Designing a nanobody against a Streptomyces ANTAR domain protein

Charged side chains, bare backbone and hydrophobic groups lie close together at this site on an ANTAR domain-containing protein from Streptomyces. A binder must cover the hydrophobic parts while replacing the water around the polar ones with suitable partners. All structures and outcomes here come from computer prediction, not from experiment.

Target sequence: MHWSTEPARADDVITRVQSVIASKATLEIAKGMIAQYADTTITEAAQLLTAYARQRRLRLTDTVQALVTRGMNPAAVVEAKPRT

Starting nanobody: QVQLVESGGGLAQAGGSLRLSCAASGRTDDTKYTAWFRQPPGKEREFVAAGSKSGRKTYYADSVKGRFTISRDNAKNTVYLQMNSLKPEDTAVYYCAATKIYRVREEEDYDYWGQGTQVTVSS

Predicted starting complex, target first:
């Protein structure tokens, strides 16, 4: 019998939900890091993060992970110039 | 529009102190940083110091760290540059400037400028 079990599918759903929650939490931490570094609001910090990722053709989640888990310096986002 | 007016320049002896003031007026709500630049005789204008609106974030050129302090009094809408341990190489016209963005060291990023105040430090 080669039937996949319902536990494997349920486990996949749980994993996807946990990933979404973790990504949202990580984004809020990244916004906080930027807002503190730049001495600005959370709204402005979100705009700085989004502009940075867009200008560099990066996914926002990759930028957030670089900041929160990989030690990226917030100055790189806050003081960024447009890439040529 | 934002208007910036510097004051407090003058003549000082080496080792002395001066305090510059930058009074801001107009629509200052969009400015993020206020900075001091200086232009020594025969040289390009150079960054000196910058401070955020709250005063919590400050930046200094290496040549002035430990000697100059930027501060502000938000009730007076005024930014100060306390210059201690003055040297003859601090002789310059000092300019106050304000920017709407978070890059602070490049003069090209500043939107508003004062007329400048002369500081002369004799040996």
């Amino acid at each position: 019998m080669h039937w996949s079990t319902e536990p494997a599918r349920a486990d996949d759903v749980i994993t996807r939900v946990q990933s979404v929650i973790a990504s949202k939490a990580t984004l809020e931490i990244a916004k906080g890091m930027i807002a503190q570094y730049a001495d600005t609001t959370i709204t402005e910090a979100a705009q700085l993060l989004t502009a940075y990722a867009r200008q560099r053709r990066l996914r926002l989640t990759d930028t957030v992970q670089a900041l929160v888990t990989r030690g990226m310096n917030p100055a790189a986002v806050v003081e960024a110039k447009p890439r040529t | 529009q934002v208007q910036l007016v510097e004051s407090g320049g003058g003549l000082a002896q080496a080792g002395g102190s001066l305090r510059l003031s930058c009074a801001a007026s107009g629509r200052t709500d969009d400015t993020k940083y206020t900075a001091w630049f200086r232009q020594p005789p025969g040289k390009e204008r150079e960054f000196v110091a910058a401070g955020s609106k709250s005063g919590r974030k400050t930046y200094y050129a290496d040549s002035v760290k430990g000697r100059f302090t930027i501060s502000r009094d938000n009730a007076k809408n005024t930014v100060y540059l306390q210059m201690n341990s003055l040297k003859p190489e601090d002789t310059a016209v000092y300019y106050c400037a304000a920017t709407k963005i978070y890059r602070v060291r490049e003069e090209e990023d500043y939107d508003y400028w004062g007329q400048g105040t002369q500081v002369t430090v004799s040996s």

Numbering runs sequentially along each chain, not by an antibody scheme. At the start, the binder's CDR2 loop meets target Asp39 through Ser52, Ser54 and Arg56. In CDR3, Tyr102 lies against target Ala38, Thr40, Leu48 and Val78, and Arg103 against target Glu79 and Lys81. Every mutation is in the binder and is judged against the parent, the best design so far.

Trial 1. What does Glu106Asp in CDR3 do? Result: It is predicted to be neutral. Glu106 has no steady contact, while the shorter Asp106 forms a salt bridge with target Lys81. That pairing may only just repay the cost of shedding water. The parent stays.

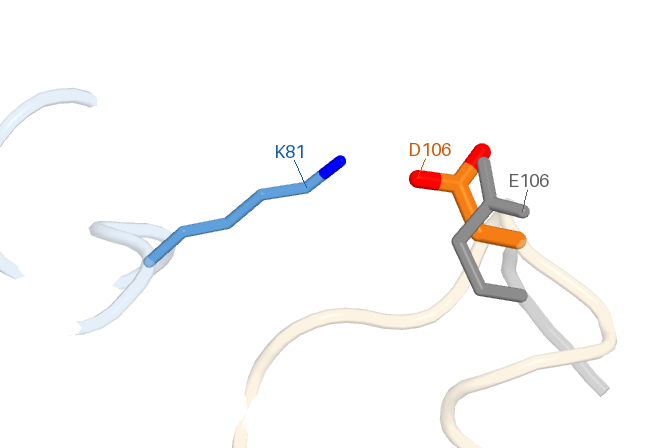
Glu106Asp near target Lys81, with the old side chain gray, the new one orange and target residues blue. Throughout, dashed lines are the polar contacts of just the one model drawn; the description keeps to bonds found in a majority of the models.

Trial 2. Can CDR3 neighbors trade places, as Tyr102Arg and Arg103Tyr? Result: The swap is predicted to be deleterious and is dropped. In the parent, Tyr102 covers hydrophobic groups and hydrogen-bonds to target Thr40, while Arg103 hydrogen-bonds to the target's Ala80 backbone. The variant cannot be placed reliably, perhaps because a charge now faces the hydrophobic patch.

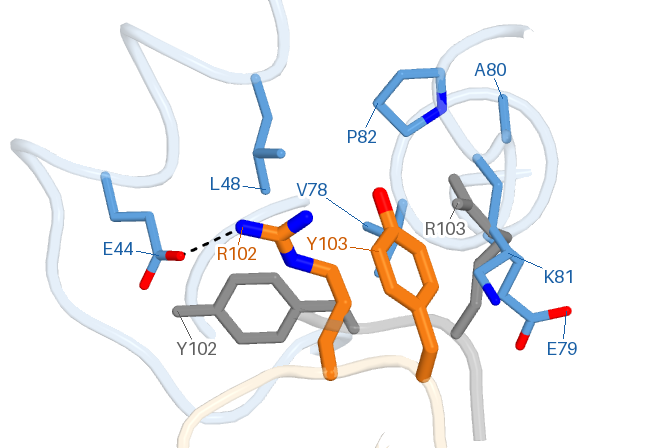
Tyr102Arg and Arg103Tyr, with target Leu48, Val78, Glu79 and Lys81.

Trial 3. How does Ser54Thr in CDR2 fare with Lys100Arg in CDR3? Result: The pair is predicted to be neutral, so the parent stands. Thr54 keeps serine's hydrogen bond to target Asp39 and also rests against that residue. Neither side chain at position 100 steadily touches the target.

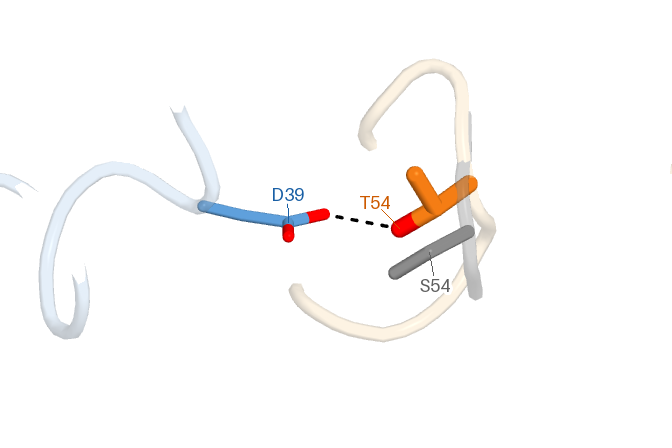
Ser54Thr beside target Asp39.

Trial 4. What about Ser54Thr alone? Result: This design is more likely to bind, by the model, and becomes the parent. Threonine again adds packing to the hydrogen bond with target Asp39, probably through its methyl group. Binder Tyr33 also gains a hydrogen bond to the target's Ala38 backbone. Lys100Arg may have offset the benefit earlier, though the contacts do not show how.

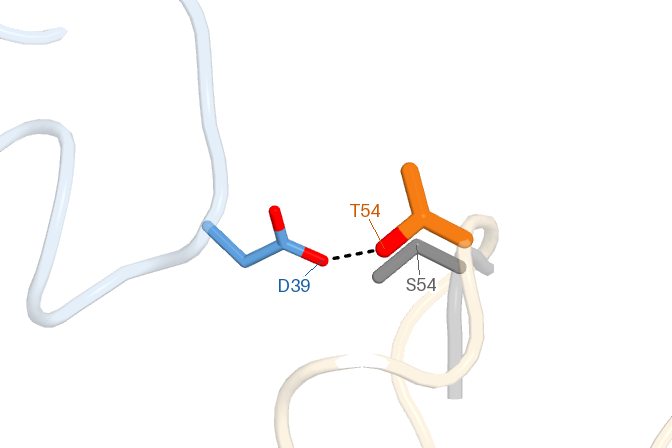
Ser54Thr with target Asp39.

Trial 5. Does Asp29Ser in CDR1 matter? Result: The prediction is neutral, and the mutation is not kept. Neither residue makes steady contact with the target, which probably explains why losing the charge changes little.

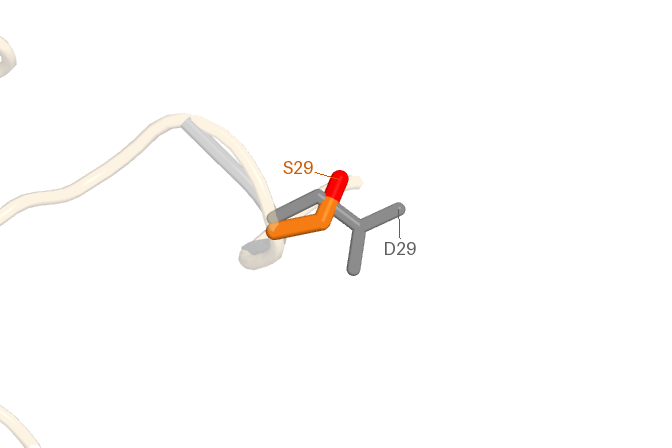
Asp29Ser, with no target residue close enough to draw.

Trial 6. What follows from Thr54Tyr and Tyr102Met? Result: The variant is far less likely to bind, by the model, and is discarded. Its position on the target is uncertain. A bulky ring may crowd target Asp39, and methionine lacks Tyr102's ring and the hydroxyl suited to target Thr40. Either could be responsible.

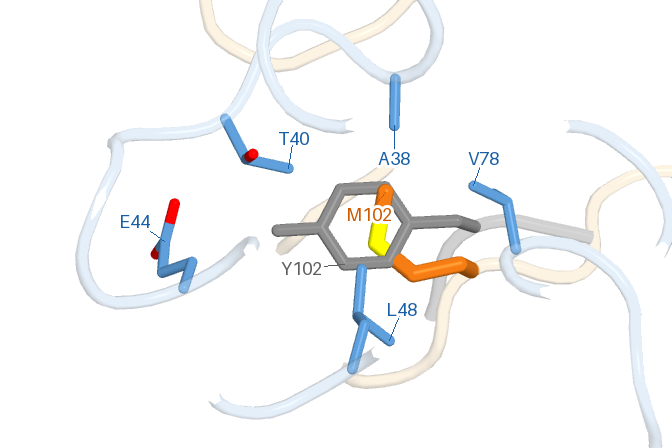
Tyr102Met, with target Ala38, Thr40, Leu48 and Val78.

Trial 7. How do Thr54Asp and Tyr102Ile compare? Result: They are predicted to be strongly deleterious, and the parent remains. No dependable pose emerges. Aspartate could repel target Asp39, where threonine makes a hydrogen bond, and isoleucine may be too short to span Tyr102's patch.

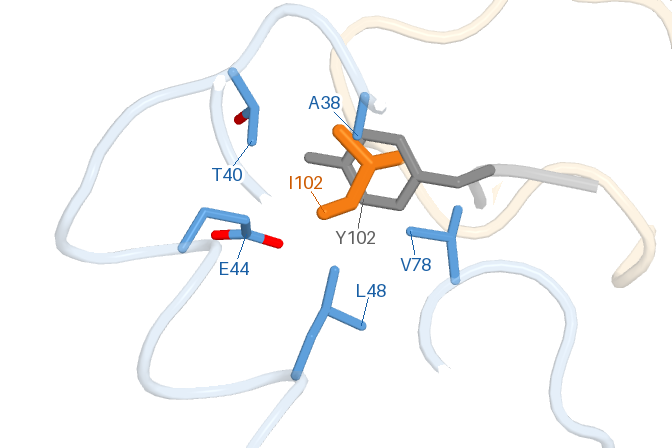
Tyr102Ile, with target Ala38, Thr40, Leu48 and Val78.

Trial 8. What happens with Tyr102Glu and Arg103Lys? Result: By the model, binding is much less likely, so both are dropped. The complex is too uncertain to read new contacts. Glutamate plausibly suits target Leu48 and Val78 poorly, while lysine keeps arginine's charge without its flat guanidinium group.

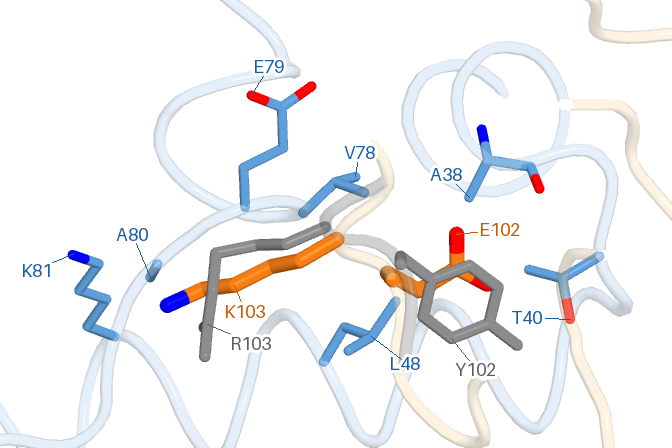
Tyr102Glu and Arg103Lys laid onto the parent's pose, with target Leu48, Val78, Glu79 and Lys81.

Trial 9. Can arginine move between loops, through Thr54Arg and Arg103Gly? Result: The pair is predicted to be deleterious and is set aside. The model finds no convincing placement. Arg54 complements target Asp39 in charge but may be too long, and glycine has no side chain to lay against target Glu79 and Lys81.

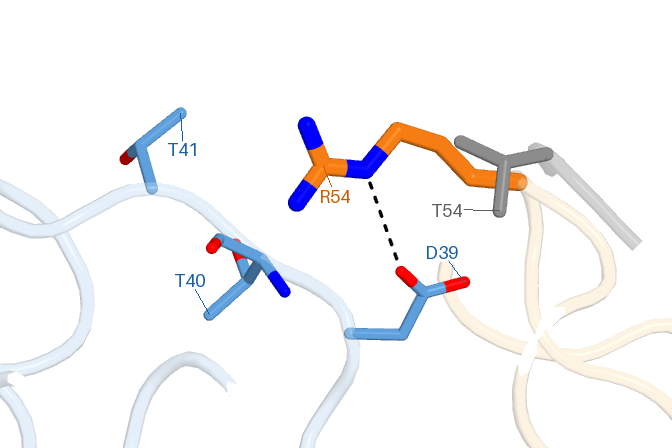
Thr54Arg near target Asp39, Thr40 and Thr41.

Trial 10. What does Tyr102Gly do by itself? Result: It is predicted to be strongly deleterious, leaving the parent unchanged. The ring that covers the hydrophobic patch and the hydroxyl that meets target Thr40 both go, and the pose becomes unreliable. This single mutation suggests that Tyr102 is an anchor, though glycine may also loosen the loop.

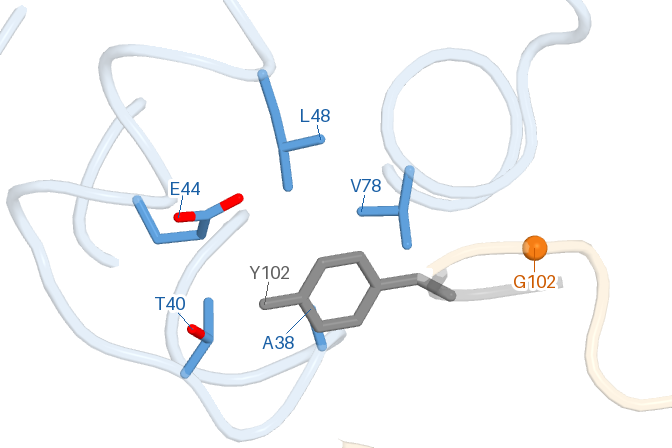
Tyr102Gly laid onto the parent's pose, with target Ala38, Thr40, Leu48 and Val78.

Trial 11. What comes of Tyr33Ile in CDR1 with Arg103Lys? Result: This variant is much less likely to bind, by the model, and is not kept. In the parent, these positions hydrogen-bond to the target backbone at Ala38 and Ala80, respectively. The variant has no trustworthy pose, so the effects of the changed side chains cannot be separated here.

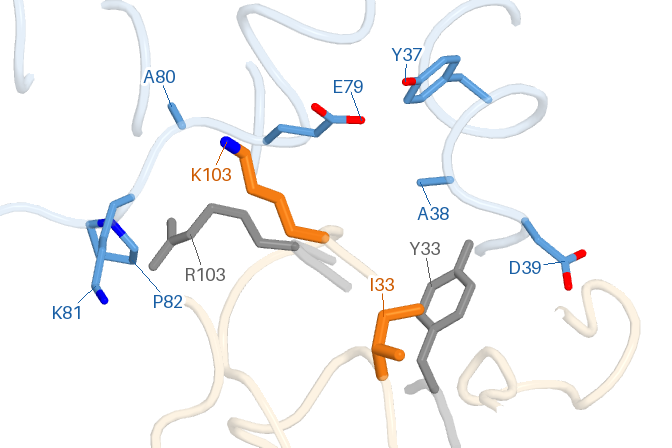
Tyr33Ile and Arg103Lys, with target Ala38, Glu79, Ala80 and Lys81.

Trial 12. How does CDR3 respond to Arg103Ile and Arg105Asp? Result: A strongly deleterious effect is predicted, and the parent stays. Placement is again uncertain. Isoleucine's side chain cannot hydrogen-bond to target Ala80. Arg105 has no steady contact, but reversing its charge may disfavor approach to this largely acidic site.

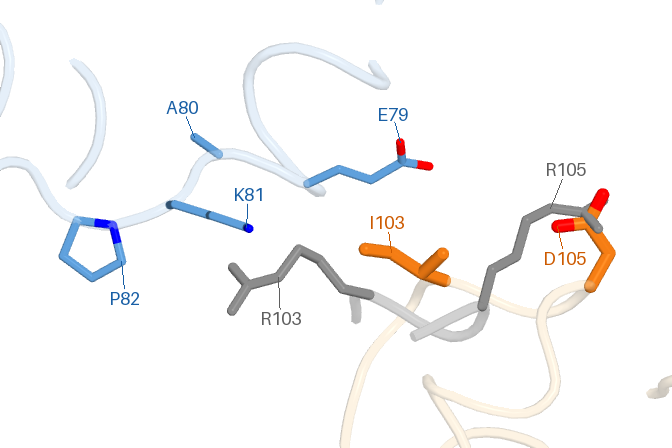
Arg103Ile and Arg105Asp, with target Glu79, Ala80, Lys81 and Pro82.

Trial 13. What is the effect of Arg103Lys alone? Result: It is predicted to be deleterious and is dropped. The pose is uncertain despite the retained charge, so arginine's reach and shape probably matter along target Glu79, Ala80 and Lys81. The larger losses in trials 8 and 11 suggest that Tyr102Glu and Tyr33Ile each add a cost.

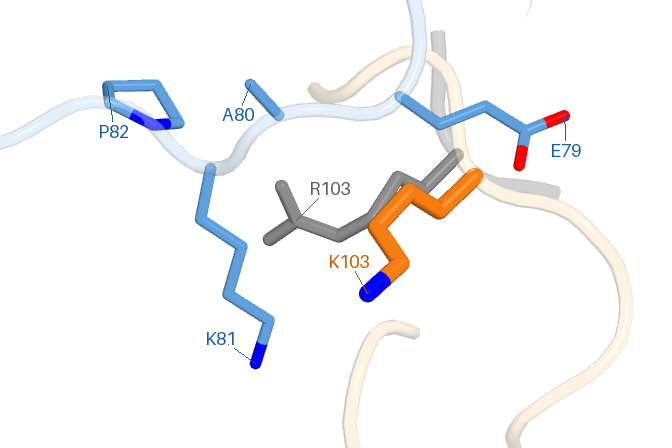
Arg103Lys, with target Glu79, Ala80, Lys81 and Pro82.

Trial 14. What does Gly55Thr do in CDR2? Result: It makes binding far less likely, by the model, so glycine stays. Gly55 only grazes target Asp39, yet the variant cannot be placed with confidence. Threonine may crowd the turn or forbid a backbone shape that positions the neighboring side chains.

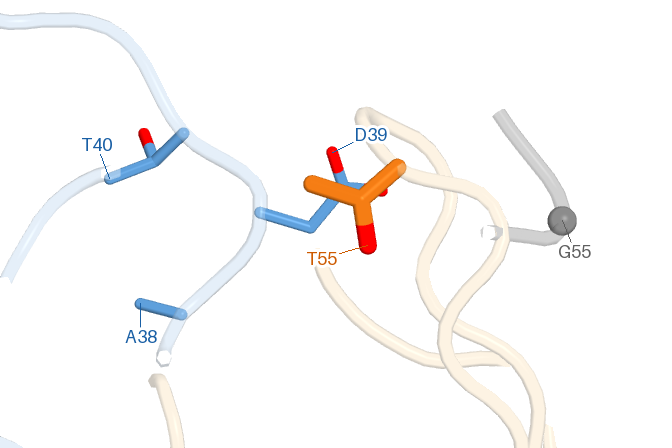
Gly55Thr laid onto the parent's pose, with target Ala38, Asp39 and Thr40.

Trial 15. What about Tyr33Phe with Ser52Asn in CDR2? Result: The pair is predicted to be strongly beneficial and gives the new parent. Phe33 loses the hydrogen bond to target Ala38, and Asn52 keeps the one to target Asp39 without serine's packing. Binder Tyr102 also stops packing against target Thr40. Meanwhile, binder Lys57 gains a hydrogen bond to the target's Tyr37 backbone and leans on Asp39. CDR2 may be seated better, but neither mutation can be credited alone.

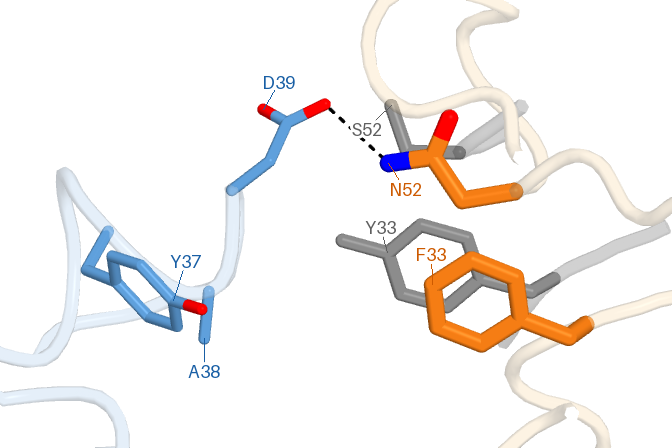
Tyr33Phe and Ser52Asn, with target Tyr37, Ala38 and Asp39.

Trial 16. How do Thr54Asn and Tyr59His, both in CDR2, fare? Result: They are predicted to be strongly deleterious and are not carried forward. Asn54 still hydrogen-bonds to target Asp39 but no longer packs there, and His59 loses tyrosine's faint touch on target Glu79. Binder Ile101 gains contact with target Pro82, while Arg103 loses its hydrogen bond to target Ala80. The losses apparently outweigh the gain.

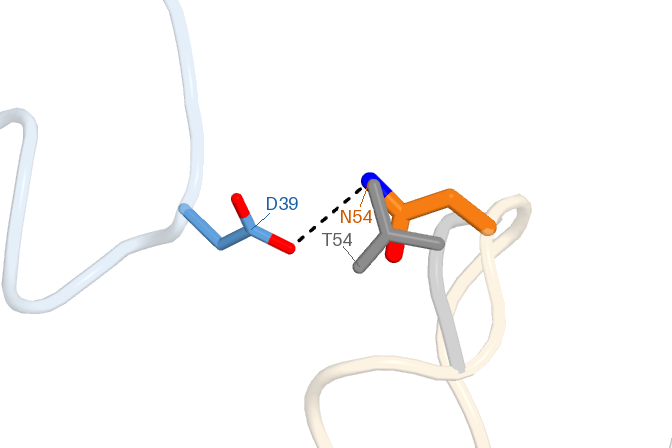
Thr54Asn beside target Asp39.

Trial 17. What changes with Thr31Val in CDR1 and Ile101Thr in CDR3? Result: The design is more likely to bind, by the model, and becomes the parent. Neither position steadily touches the target before or after, but binder Lys57 now also rests on target Ala38. The effect may come through loop shape, as direct contacts do not explain it.

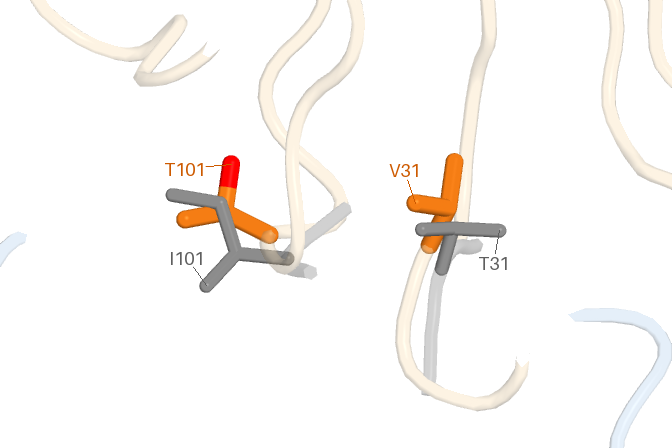
Thr31Val and Ile101Thr, with no target residue close enough to draw.

Trial 18. What does Lys32Tyr in CDR1 bring? Result: It is predicted to be deleterious, and the parent is retained. Lys32 only brushes target Glu44, whereas Tyr32 hydrogen-bonds to it. However, binder Lys57 loses its packing on target Ala38, and removing a positive charge near glutamate may also carry a cost.

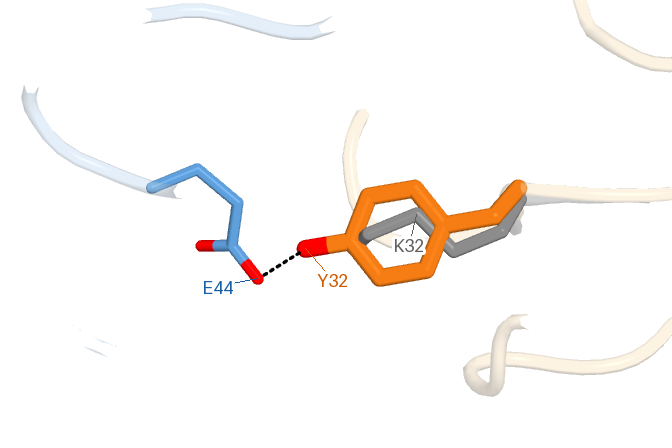
Lys32Tyr beside target Glu44.

The best design is that of trial 17, carrying Thr31Val, Tyr33Phe, Ser52Asn, Ser54Thr and Ile101Thr. By the model, it is far more likely to bind than the start, and its interface is predicted with confidence.

Final sequence: QVQLVESGGGLAQAGGSLRLSCAASGRTDDVKFTAWFRQPPGKEREFVAAGNKTGRKTYYADSVKGRFTISRDNAKNTVYLQMNSLKPEDTAVYYCAATKTYRVREEEDYDYWGQGTQVTVSS

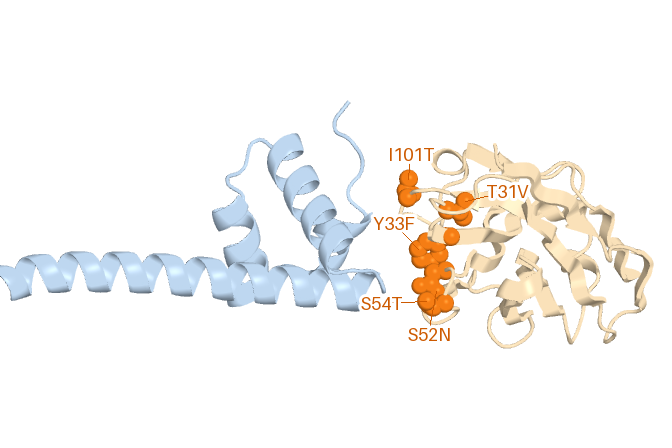
The final complex, with the target pale blue, the binder pale orange and side chains that differ from the start as orange spheres.

What does this target want from a binder? Around target Asp39, the predictions favor compact hydrogen-bond donors, Asn52 and Thr54, with a flexible Gly55 beside them. Binder Arg56 supplies a salt bridge there and Lys57 reaches the target's Tyr37 backbone, although neither is tested by mutation. In CDR3, the predictions favor tyrosine at 102, covering target Ala38, Leu48 and Val78 and hydrogen-bonding to Thr40. They favor arginine at 103, lying along target Glu79 and Lys81 and hydrogen-bonding to the Ala80 backbone.

They disfavor removing the ring at binder position 102, substituting even lysine at 103, and placing threonine at 55. Bulky or charged residues at 54 and isoleucine at 33 also look unfavorable, though they appear only alongside other mutations. An added polar contact at the edge, to target Lys81 or Glu44, brings no predicted gain in these trials.